Engineering an antibody Fv against a VOC domain-containing protein

The target is a VOC domain-containing protein, a member of the vicinal oxygen chelate family. Its site centres on a short strand bearing hydrophobic side chains and the acidic loop that follows it.

Target sequence: MTVELFAGVPVSDLPRALDWYGRLFGAEPSFLPNDVEAVWEVAEHRHVYVELKPEDAGHSMVTLFVDDLDERVAAITDRGLEPALRETYDNGVRKVTYRDPDGNEVGLGGGPVAA

Starting antibody Fv: VH: EVQLVESGAEVKKPGSSVKVSCKASGDTFSKGIISWVRQAPGQGLEWMGGIIIRLDKTNYAQKFQGRVTITADESTSTAYMELSSLRSEDTAVYYCARHPKYDPKDPLGGFYLAVWGQGTTVTVSS VL: QSALTQPASVSGSLGQSVTISCTGSSSDVGDLSYLSWYQQHPGKAPNLMIYDTTRASGVSNRFSGSKSGNTASLTISGLQAEDEADYYCSSFQKHNIIVFGGGTKLTVL

Computed backbone of the complex, before any changes:
């Protein structure tokens, strides 16, 4: 049995969000189910989508925990995005937060830097 | 309710092009997604491509890449499919079909071809 | 990739149930996500019957869809003469690509 996750991110300008999230994820959307939504499959059964919904834009927080954090951050920088925040927690977990043009936050978390 | 009316039957010579129109009525055209599907005599359905009208974004089946062009004209509520370099095997009925308008109460319904035109017969012969 | 395989034909008697299968590749089971079923009578355009496992508006509850692994099934119970038609499955795939199965001719005996 499998649960499909679709995490929704409300945006105020869909073409702008397509460009920004394309840079974040390094890919075209996996599909566009209609003229107001775009979906990226970030892992098997796990999706992040944007939805044109100006009244709620900027209020989402999504975090992906990954095992290749440094590689992802470097690739995102190469695609023209810089983190809004970098954190290291007391237990050594790291988190890099990106903020889209509407103020939505997408975080990438990872374990401590390898020795 | 949305209705799709396609242009009339066409007879074409090999090497020419055909442009089939699909006029929508009833609902808001600009918020739609239109697909084109063909069916050769005695054969199955074959998706050719589609357009997300508001975004002017097209996608084409690999088989037709480079020969098919899908456009839309919001002022006339009409979508078009043009197929070039016609061959006899392009003889088929050409359907336009519309995905449902987005409905937050049924978000999965937008992935499917809910409304179909009547079909346009294109015959390619010398 | 992502071909959908259907039997060429199935048959059943009035009042019986029939099932039409649609099989995708196991590595592309997500290809059966957003699967739909269409009915086409001779000389007519196709009609949407089922999307995923939901019946389209106006479709009889004699029609049901299910999915298990990389196989989707359309089941028609209480078979009637007007159910004689061609049936297609379809998948909505990555980058807004749509693929149809080869179609199944249902004969009502």
């Amino acid at each position: 049995m499998t649960v499909e996750l679709f995490a929704g991110v409300p945006v105020s300008d869909l073409p702008r969000a397509l460009d920004w999230y394309g840079r974040l994820f390094g890919a075209e959307p996996s599909f566009l189910p209609n003229d107001v939504e775009a979906v990226w499959e970030v892992a098997e059964h796990r999706h992040v989508y944007v939805e044109l919904k100006p009244e709620d834009a900027g209020h989402s927080m999504v975090t992906l925990f990954v095992d290749d954090l440094d590689e992802r951050v470097a690739a995102i920088t190469d695609r023209g995005l810089e983190p809004a925040l970098r954190e290291t927690y007391d237990n050594g977990v790291r988190k890099v937060t990106y903020r889209d043009p509407d103020g939505n936050e997408v975080g990438l978390g990872g374990g401590p830097v390898a020795a | 309710e949305v209705q799709l009316v396609e242009s009339g039957a066409e007879v074409k010579k090999p090497g020419s092009s055909v442009k089939v129109s699909c006029k929508a009525s009833g609902d808001t055209f600009s918020k739609g997604i239109i697909s084109w599907v063909r069916q050769a005599p005695g054969q199955g359905l074959e998706w050719m491509g589609g357009i997300i009208i508001r975004l002017d974004k097209t996608n084409y089946a690999q088989k037709f890449q480079g020969r098919v062009t899908i456009t839309a004209d919001e002022s006339t509520s009409t979508a078009y499919m043009e197929l070039s370099s016609l061959r006899s095997e392009d003889t088929a009925v050409y359907y336009c079909a519309r995905h449902p308008k987005y409905d937050p109460k049924d978000p999965l319904g937008g992935f499917y071809l809910a409304v179909w035109g009547q079909g346009t017969t294109v015959t390619v012969s010398s | 990739q992502s071909a959908l395989t259907q039997p060429a034909s199935v048959s059943g008697s009035l009042g019986q149930s029939v099932t039409i299968s649609c099989t995708g590749s196991s590595s592309d089971v997500g290809d059966l996500s957003y699967l739909s079923w269409y009915q086409q009578h001779p000389g007519k355009a196709p009609n949407l019957m089922i999307y995923d496992t939901t019946r389209a508006s106006g479709v009889s509850n004699r029609f049901s869809g299910s999915k298990s692994g990389n196989t989707a099934s359309l089941t028609i119970s209480g078979l009637q003469a007007e159910d004689e038609a061609d049936y297609y499955c379809s998948s909505f795939q990555k980058h807004n690509i749509i693929v149809f199965g080869g179609g199944t001719k249902l004969t009502v005996l």

Binder residues are marked HC (heavy chain) or LC (light chain), unmarked residues are the target's, and numbering is sequential along each chain. All structures and binding effects here are computed rather than measured.

In the starting design, the first lead, HC Arg54 forms a salt bridge with target Asp35, LC Tyr34 and LC Phe92 lie against Phe31, and LC His95 and LC Asn96 hydrogen-bond to the nearby target backbone.

1. The variant with HC lysine 31 to glycine and HC glycine 110 to threonine is predicted to bind the target about as tightly as the current lead. HC position 31 only grazes Asp35 either way. HC Thr110 hydrogen-bonds to the backbone of Pro33, which glycine hardly reaches, and LC Asn96 gains contact with Phe31. These additions bring no evident net benefit, and neither mutation is kept.

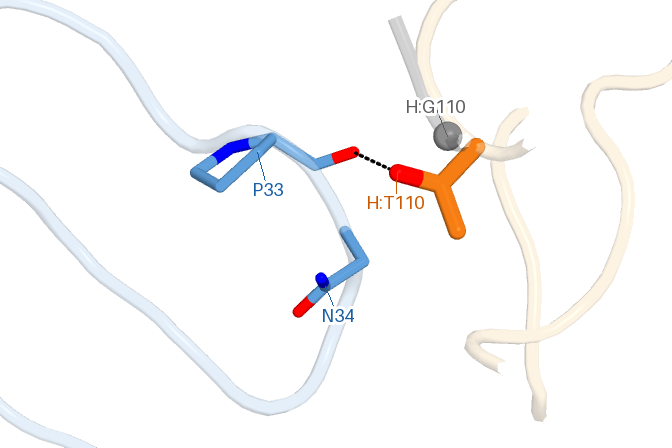
HC glycine 110 to threonine, with the old residue in gray, the new side chain in orange, and target Pro33 and Asn34 in blue. Dashes in these pictures mark polar contacts in a single prediction; the text goes by what most predictions agree on, which may be fewer bonds.

2. What HC isoleucine 33 to threonine, HC arginine 54 to leucine and HC tyrosine 102 to arginine produce is far weaker predicted binding. In the lead, HC Ile33 and HC Tyr102 rest against Asn34, the tyrosine also covering Val36. The variant cannot be placed reliably, but leucine cannot replace the salt bridge to Asp35, a plausible part of the cost. The lead stands.

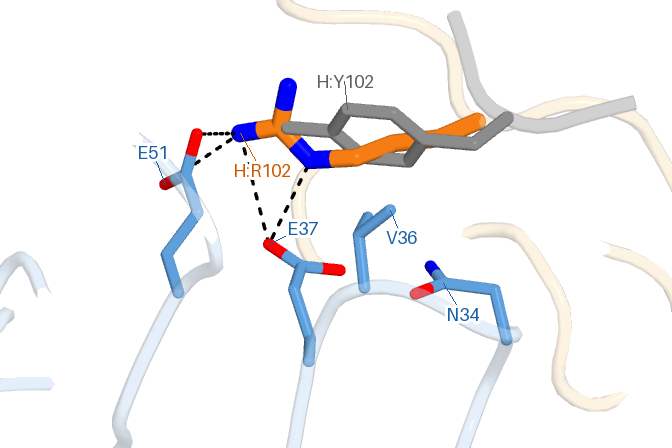
HC tyrosine 102 to arginine, with target Asn34, Val36, Glu37 and Glu51.

3. The variant with HC arginine 54 to asparagine, HC glycine 110 to leucine and LC asparagine 96 to arginine is expected to show far weaker binding than the current lead, and is dropped. Its pose is uncertain. It lacks the charge facing Asp35, and a long arginine may fit poorly where LC Asn96 touches Leu32 and hydrogen-bonds to its backbone.

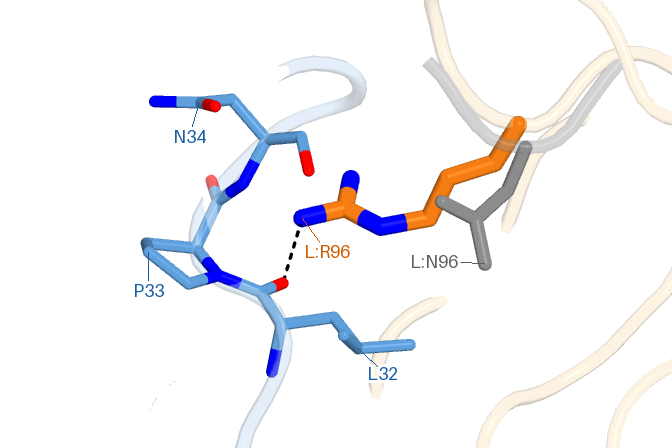
LC asparagine 96 to arginine, with target Leu32, Pro33 and Asn34 and the old binder overlaid on the new pose.

4. After HC arginine 54 to tyrosine, HC glycine 110 to serine and LC asparagine 96 to valine, the binder shows a loss in predicted affinity relative to the current lead. No dependable structure emerges, but tyrosine offers Asp35 no positive charge, and valine's side chain cannot hydrogen-bond to Leu32. These mutations are discarded.

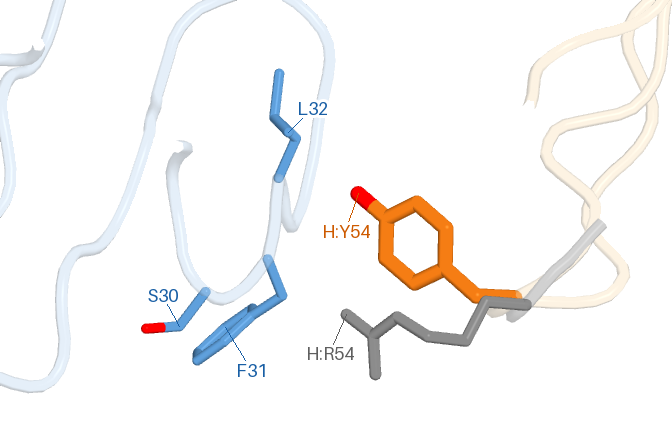
HC arginine 54 to tyrosine, with target Ser30, Phe31 and Leu32 and the old binder overlaid on the new pose.

5. With LC histidine 95 to glycine and LC asparagine 96 to methionine, the modelled complex binds far less tightly than that of the current lead. The original pair holds the backbone of Pro29, Ser30 and Leu32. Glycine may loosen this binder loop while methionine removes a polar amide, although the new contacts are unknown. The lead is unchanged.

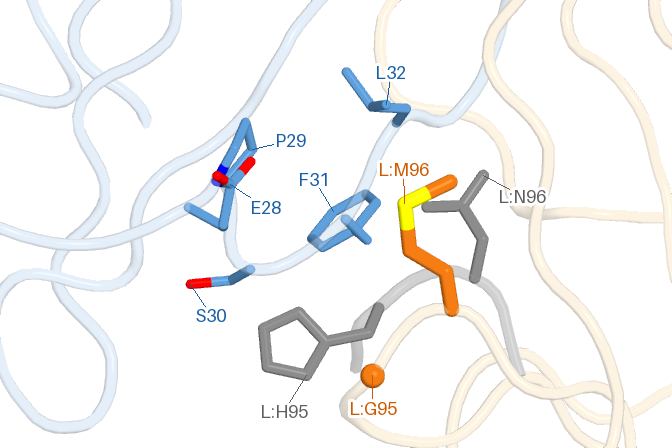
LC histidine 95 to glycine and LC asparagine 96 to methionine, with target Glu28 through Leu32.

6. Together, HC lysine 31 to tyrosine, LC glutamine 93 to phenylalanine and LC asparagine 96 to isoleucine produce much weaker computed binding, and are set aside. In the lead, the first two positions only brush Asp35 and Phe31, respectively. Suspicion therefore falls on losing LC Asn96, but without a trustworthy pose, crowding by the new rings remains possible.

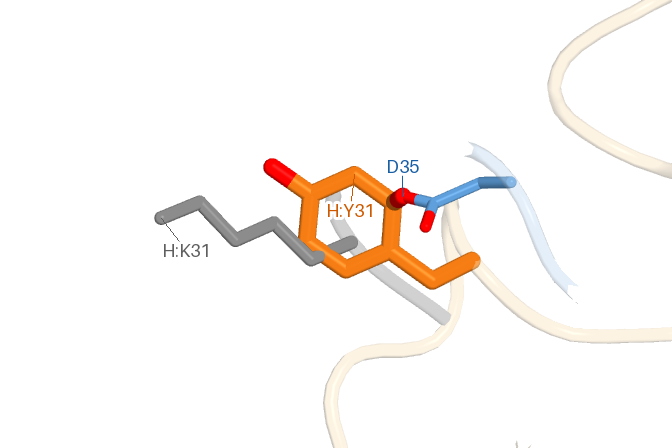
HC lysine 31 to tyrosine, with target Asp35.

7. The variant with HC lysine 57 to alanine and LC asparagine 96 to lysine is expected to bind far more weakly than the current lead. Both original side chains lie against target Leu32, so shortening one and charging the other may undo the fit around it. The variant's arrangement is unresolved, and the lead stays.

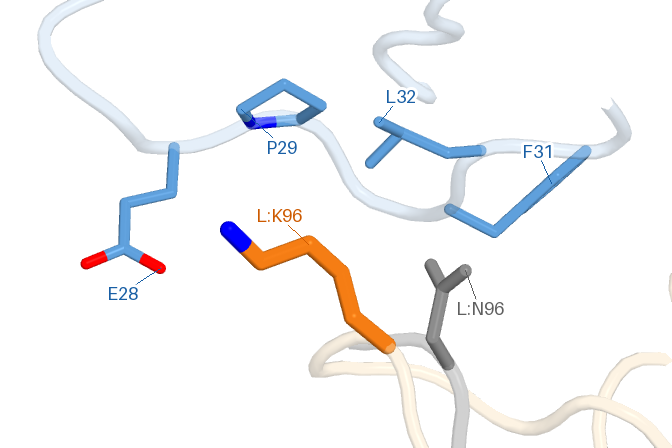
LC asparagine 96 to lysine, with target Glu28, Pro29, Phe31 and Leu32.

8. After HC leucine 108 to isoleucine, LC phenylalanine 92 to leucine and LC histidine 95 to asparagine, the binder shows a predicted gain in affinity and becomes the current lead. HC Ile108 meets Phe6 and Tyr49, where leucine has no steady contact. LC Leu92 still touches Phe31, and LC Asn95 keeps the backbone bond to Ser30 but loses the bond to Pro29. Elsewhere, HC Gly32 and HC Tyr102 gain hydrogen bonds to Asp35 and Glu51, respectively, and Phe31 exchanges contact with HC Phe111 for LC Asn96. Covering more aromatic surface may help, but no mutation can be credited alone.

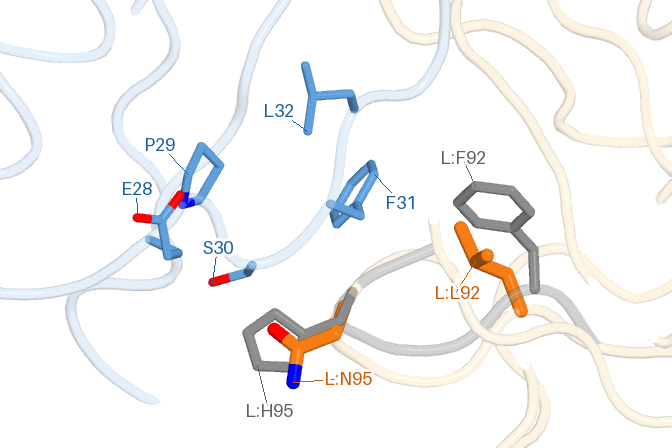
LC histidine 95 to asparagine and LC phenylalanine 92 to leucine, with target Glu28 through Leu32.

9. With HC isoleucine 52 to arginine and HC arginine 54 to asparagine, the complex is predicted to be far less tight than that of the current lead. HC Ile52 normally nestles against Leu32 and Asp35. The variant has no reliable pose, but moving the arginine probably sacrifices the salt bridge while putting charge beside a hydrophobic side chain. Neither mutation is kept.

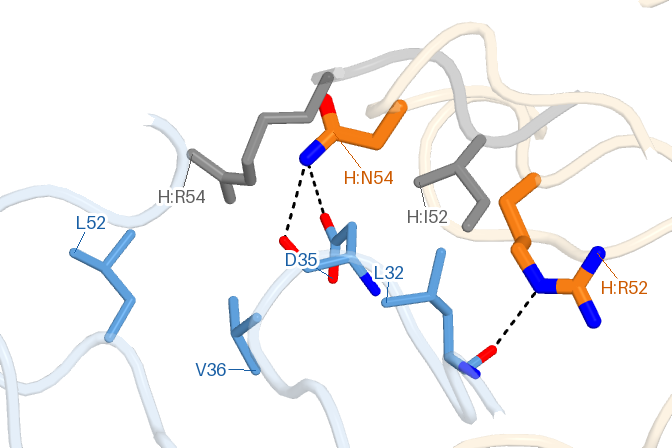
HC isoleucine 52 to arginine and HC arginine 54 to asparagine, with target Leu32, Asp35, Val36 and Leu52.

10. What HC leucine 55 to serine and HC isoleucine 108 to valine produce is far weaker modelled binding. In the lead, HC Leu55 covers Leu14, Pro15 and Leu18 on a target helix, while HC Ile108 covers Phe6 and Tyr49. Smaller side chains, especially polar serine, would likely bury these patches less well, though the new geometry is uncertain. The lead holds.

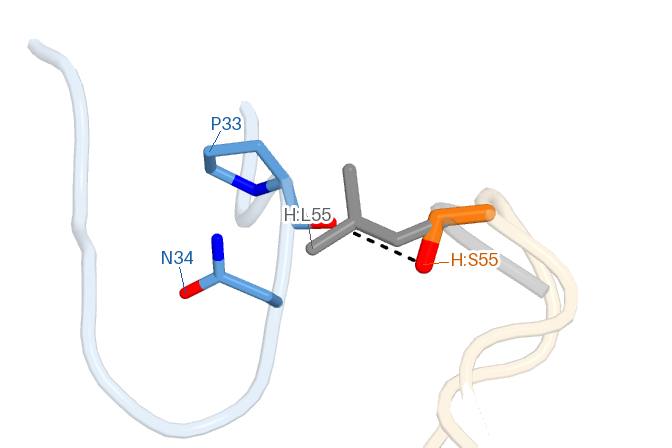
HC leucine 55 to serine, with target Pro33 and Asn34 and the old binder overlaid on the new pose.

11. The variant with HC lysine 31 to asparagine, LC leucine 92 to histidine and LC asparagine 96 to serine is expected to show much weaker binding than the current lead, and is dropped. Its contacts cannot be assigned. Histidine is a more polar partner for Phe31, and serine may be too short to match the hold of LC Asn96 on Phe31 and Leu32.

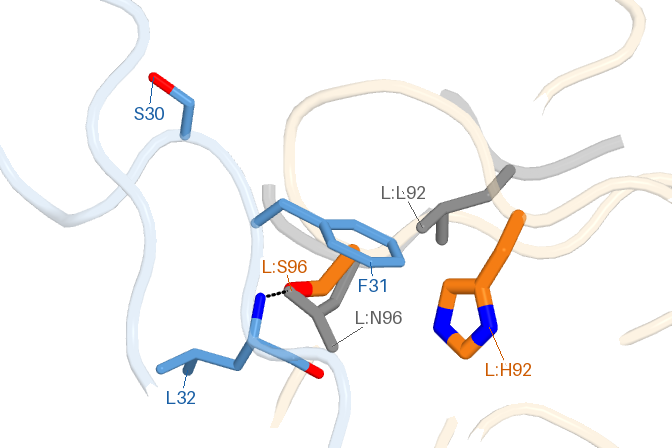
LC asparagine 96 to serine and LC leucine 92 to histidine, with target Ser30, Phe31 and Leu32.

12. After HC threonine 58 to alanine, HC isoleucine 108 to leucine and LC serine 33 to glycine, the binder gains predicted affinity and becomes the current lead. The restored HC Leu108 keeps contact with Phe6 and Tyr49 and adds a backbone hydrogen bond to Glu37, while HC Gly109 adds one to Asn34. The other mutated positions have no steady target contact before or after, so any contribution from them is probably indirect.

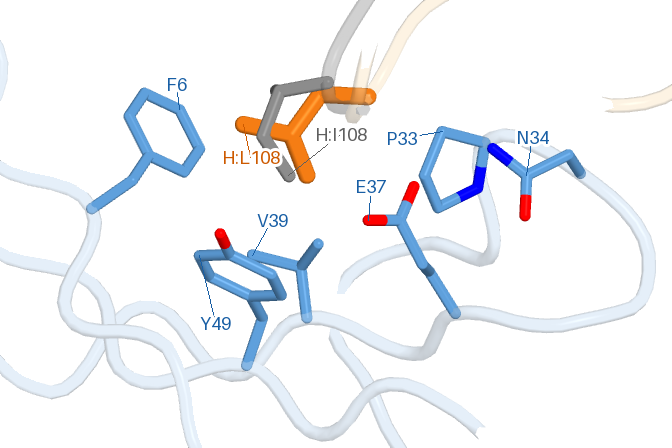
HC isoleucine 108 to leucine, with target residues including Phe6, Asn34, Glu37 and Tyr49.

13. With HC lysine 105 to aspartate, LC leucine 92 to phenylalanine and LC asparagine 95 to histidine, the modelled complex binds less tightly than that of the current lead. The LC positions keep their contacts with Phe31 and Ser30, and HC position 105 still has no steady partner. HC Phe111 regains Phe31, but the backbone bonds from HC Gly32 and HC Gly109 disappear, as does a contact between HC Arg54 and Leu52. The larger ring may shift the fit, or aspartate may be unfavorable near an acidic target. The lead is retained.

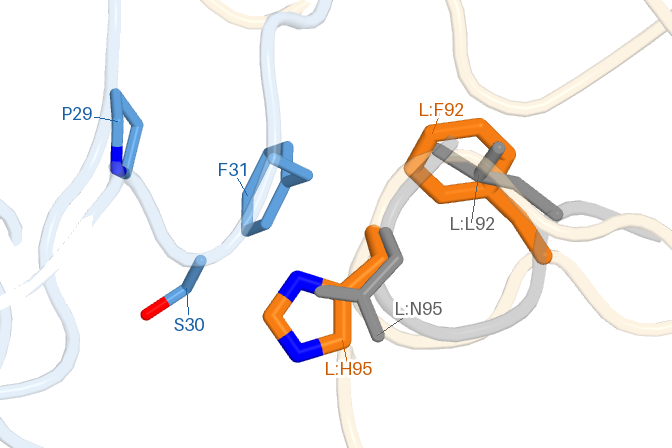
LC asparagine 95 to histidine and LC leucine 92 to phenylalanine, with target Pro29, Ser30 and Phe31.

14. What HC lysine 101 to glutamine and LC asparagine 95 to histidine produce is tighter predicted binding, and both enter the lead. LC His95 recovers the hydrogen bond to the Pro29 backbone, while neither residue at HC position 101 steadily touches the target. HC Tyr102 and HC Leu108 settle against Glu37, and HC Arg54 leaves Leu52. This suggests that histidine alone does not explain the loss in round 13.

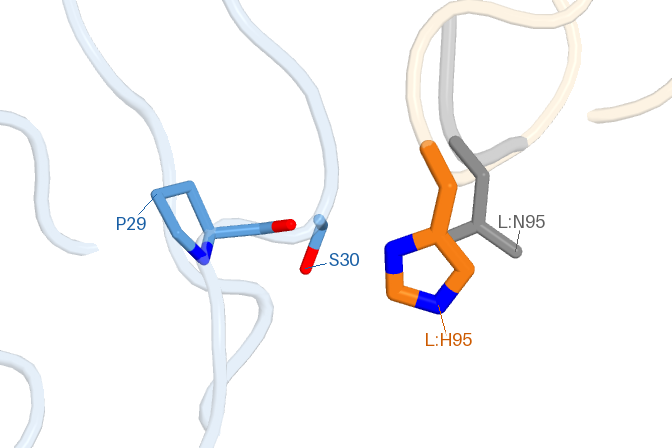
LC asparagine 95 to histidine, with target Pro29 and Ser30.

15. The variant with HC aspartate 106 to arginine and LC valine 29 to isoleucine is expected to show stronger binding than the current lead, and replaces it. Neither position contacts the target steadily before or after, so direct contacts do not explain the gain. LC Leu32 now reaches target Phe6 and Phe31, while HC Tyr102 loses its bond to Glu51. Isoleucine may reposition its loop, and arginine may complement the target's negative charge.

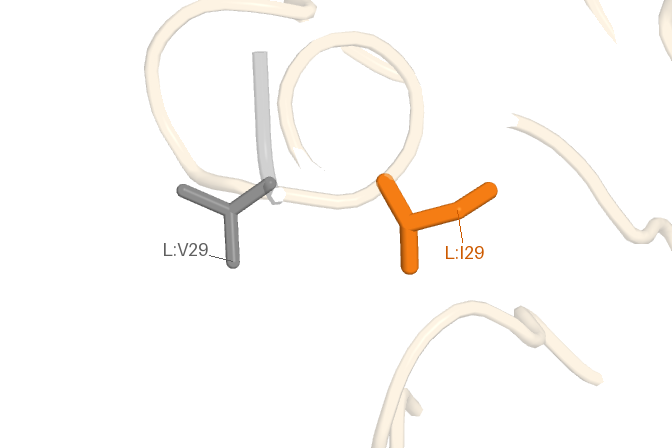
LC valine 29 to isoleucine, with the old binder overlaid on the new pose and no target residue close enough to draw.

The round 15 lead is the best design overall, with a confidently modelled interface and far stronger predicted binding than the start. It differs from the start by HC Ala58, HC Gln101, HC Arg106, LC Ile29, LC Gly33 and LC Leu92.

Final design: VH: EVQLVESGAEVKKPGSSVKVSCKASGDTFSKGIISWVRQAPGQGLEWMGGIIIRLDKANYAQKFQGRVTITADESTSTAYMELSSLRSEDTAVYYCARHPQYDPKRPLGGFYLAVWGQGTTVTVSS VL: QSALTQPASVSGSLGQSVTISCTGSSSDIGDLGYLSWYQQHPGKAPNLMIYDTTRASGVSNRFSGSKSGNTASLTISGLQAEDEADYYCSSLQKHNIIVFGGGTKLTVL

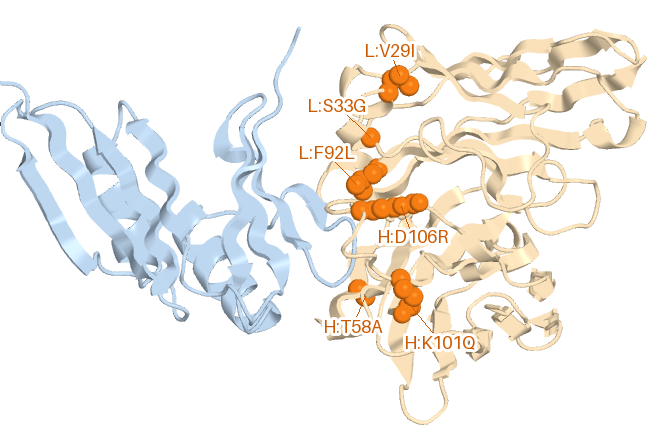
The final complex, with the target in pale blue, the binder in pale orange and side chains that differ from the start as orange spheres.

Against this target, the predictions favor hydrophobic side chains over the nonpolar patches: HC Leu55 on the helix, HC Ile52 on Leu32, HC Leu108 on Phe6 and Tyr49, and LC Leu32, LC Tyr34 and LC Leu92 around Phe31. Along the strand they favor hydrogen bonds to the backbone, from LC position 95 (histidine or asparagine) to Ser30 and from the compact, polar LC Asn96 to Leu32. At the acidic loop they favor positive HC Arg54 opposite Asp35, aromatic HC Tyr102 over Asn34, Val36 and Glu37, and backbone bonds from HC Gly32, HC Leu108 and HC Gly109.

The predictions disfavor every variant that replaces HC Arg54 or LC Asn96, as well as those putting charge at HC position 52 or a small polar residue at HC position 55, although none of these mutations is tested alone. The favored designs keep those residues, make conservative changes at other contacts and vary the surrounding loop positions.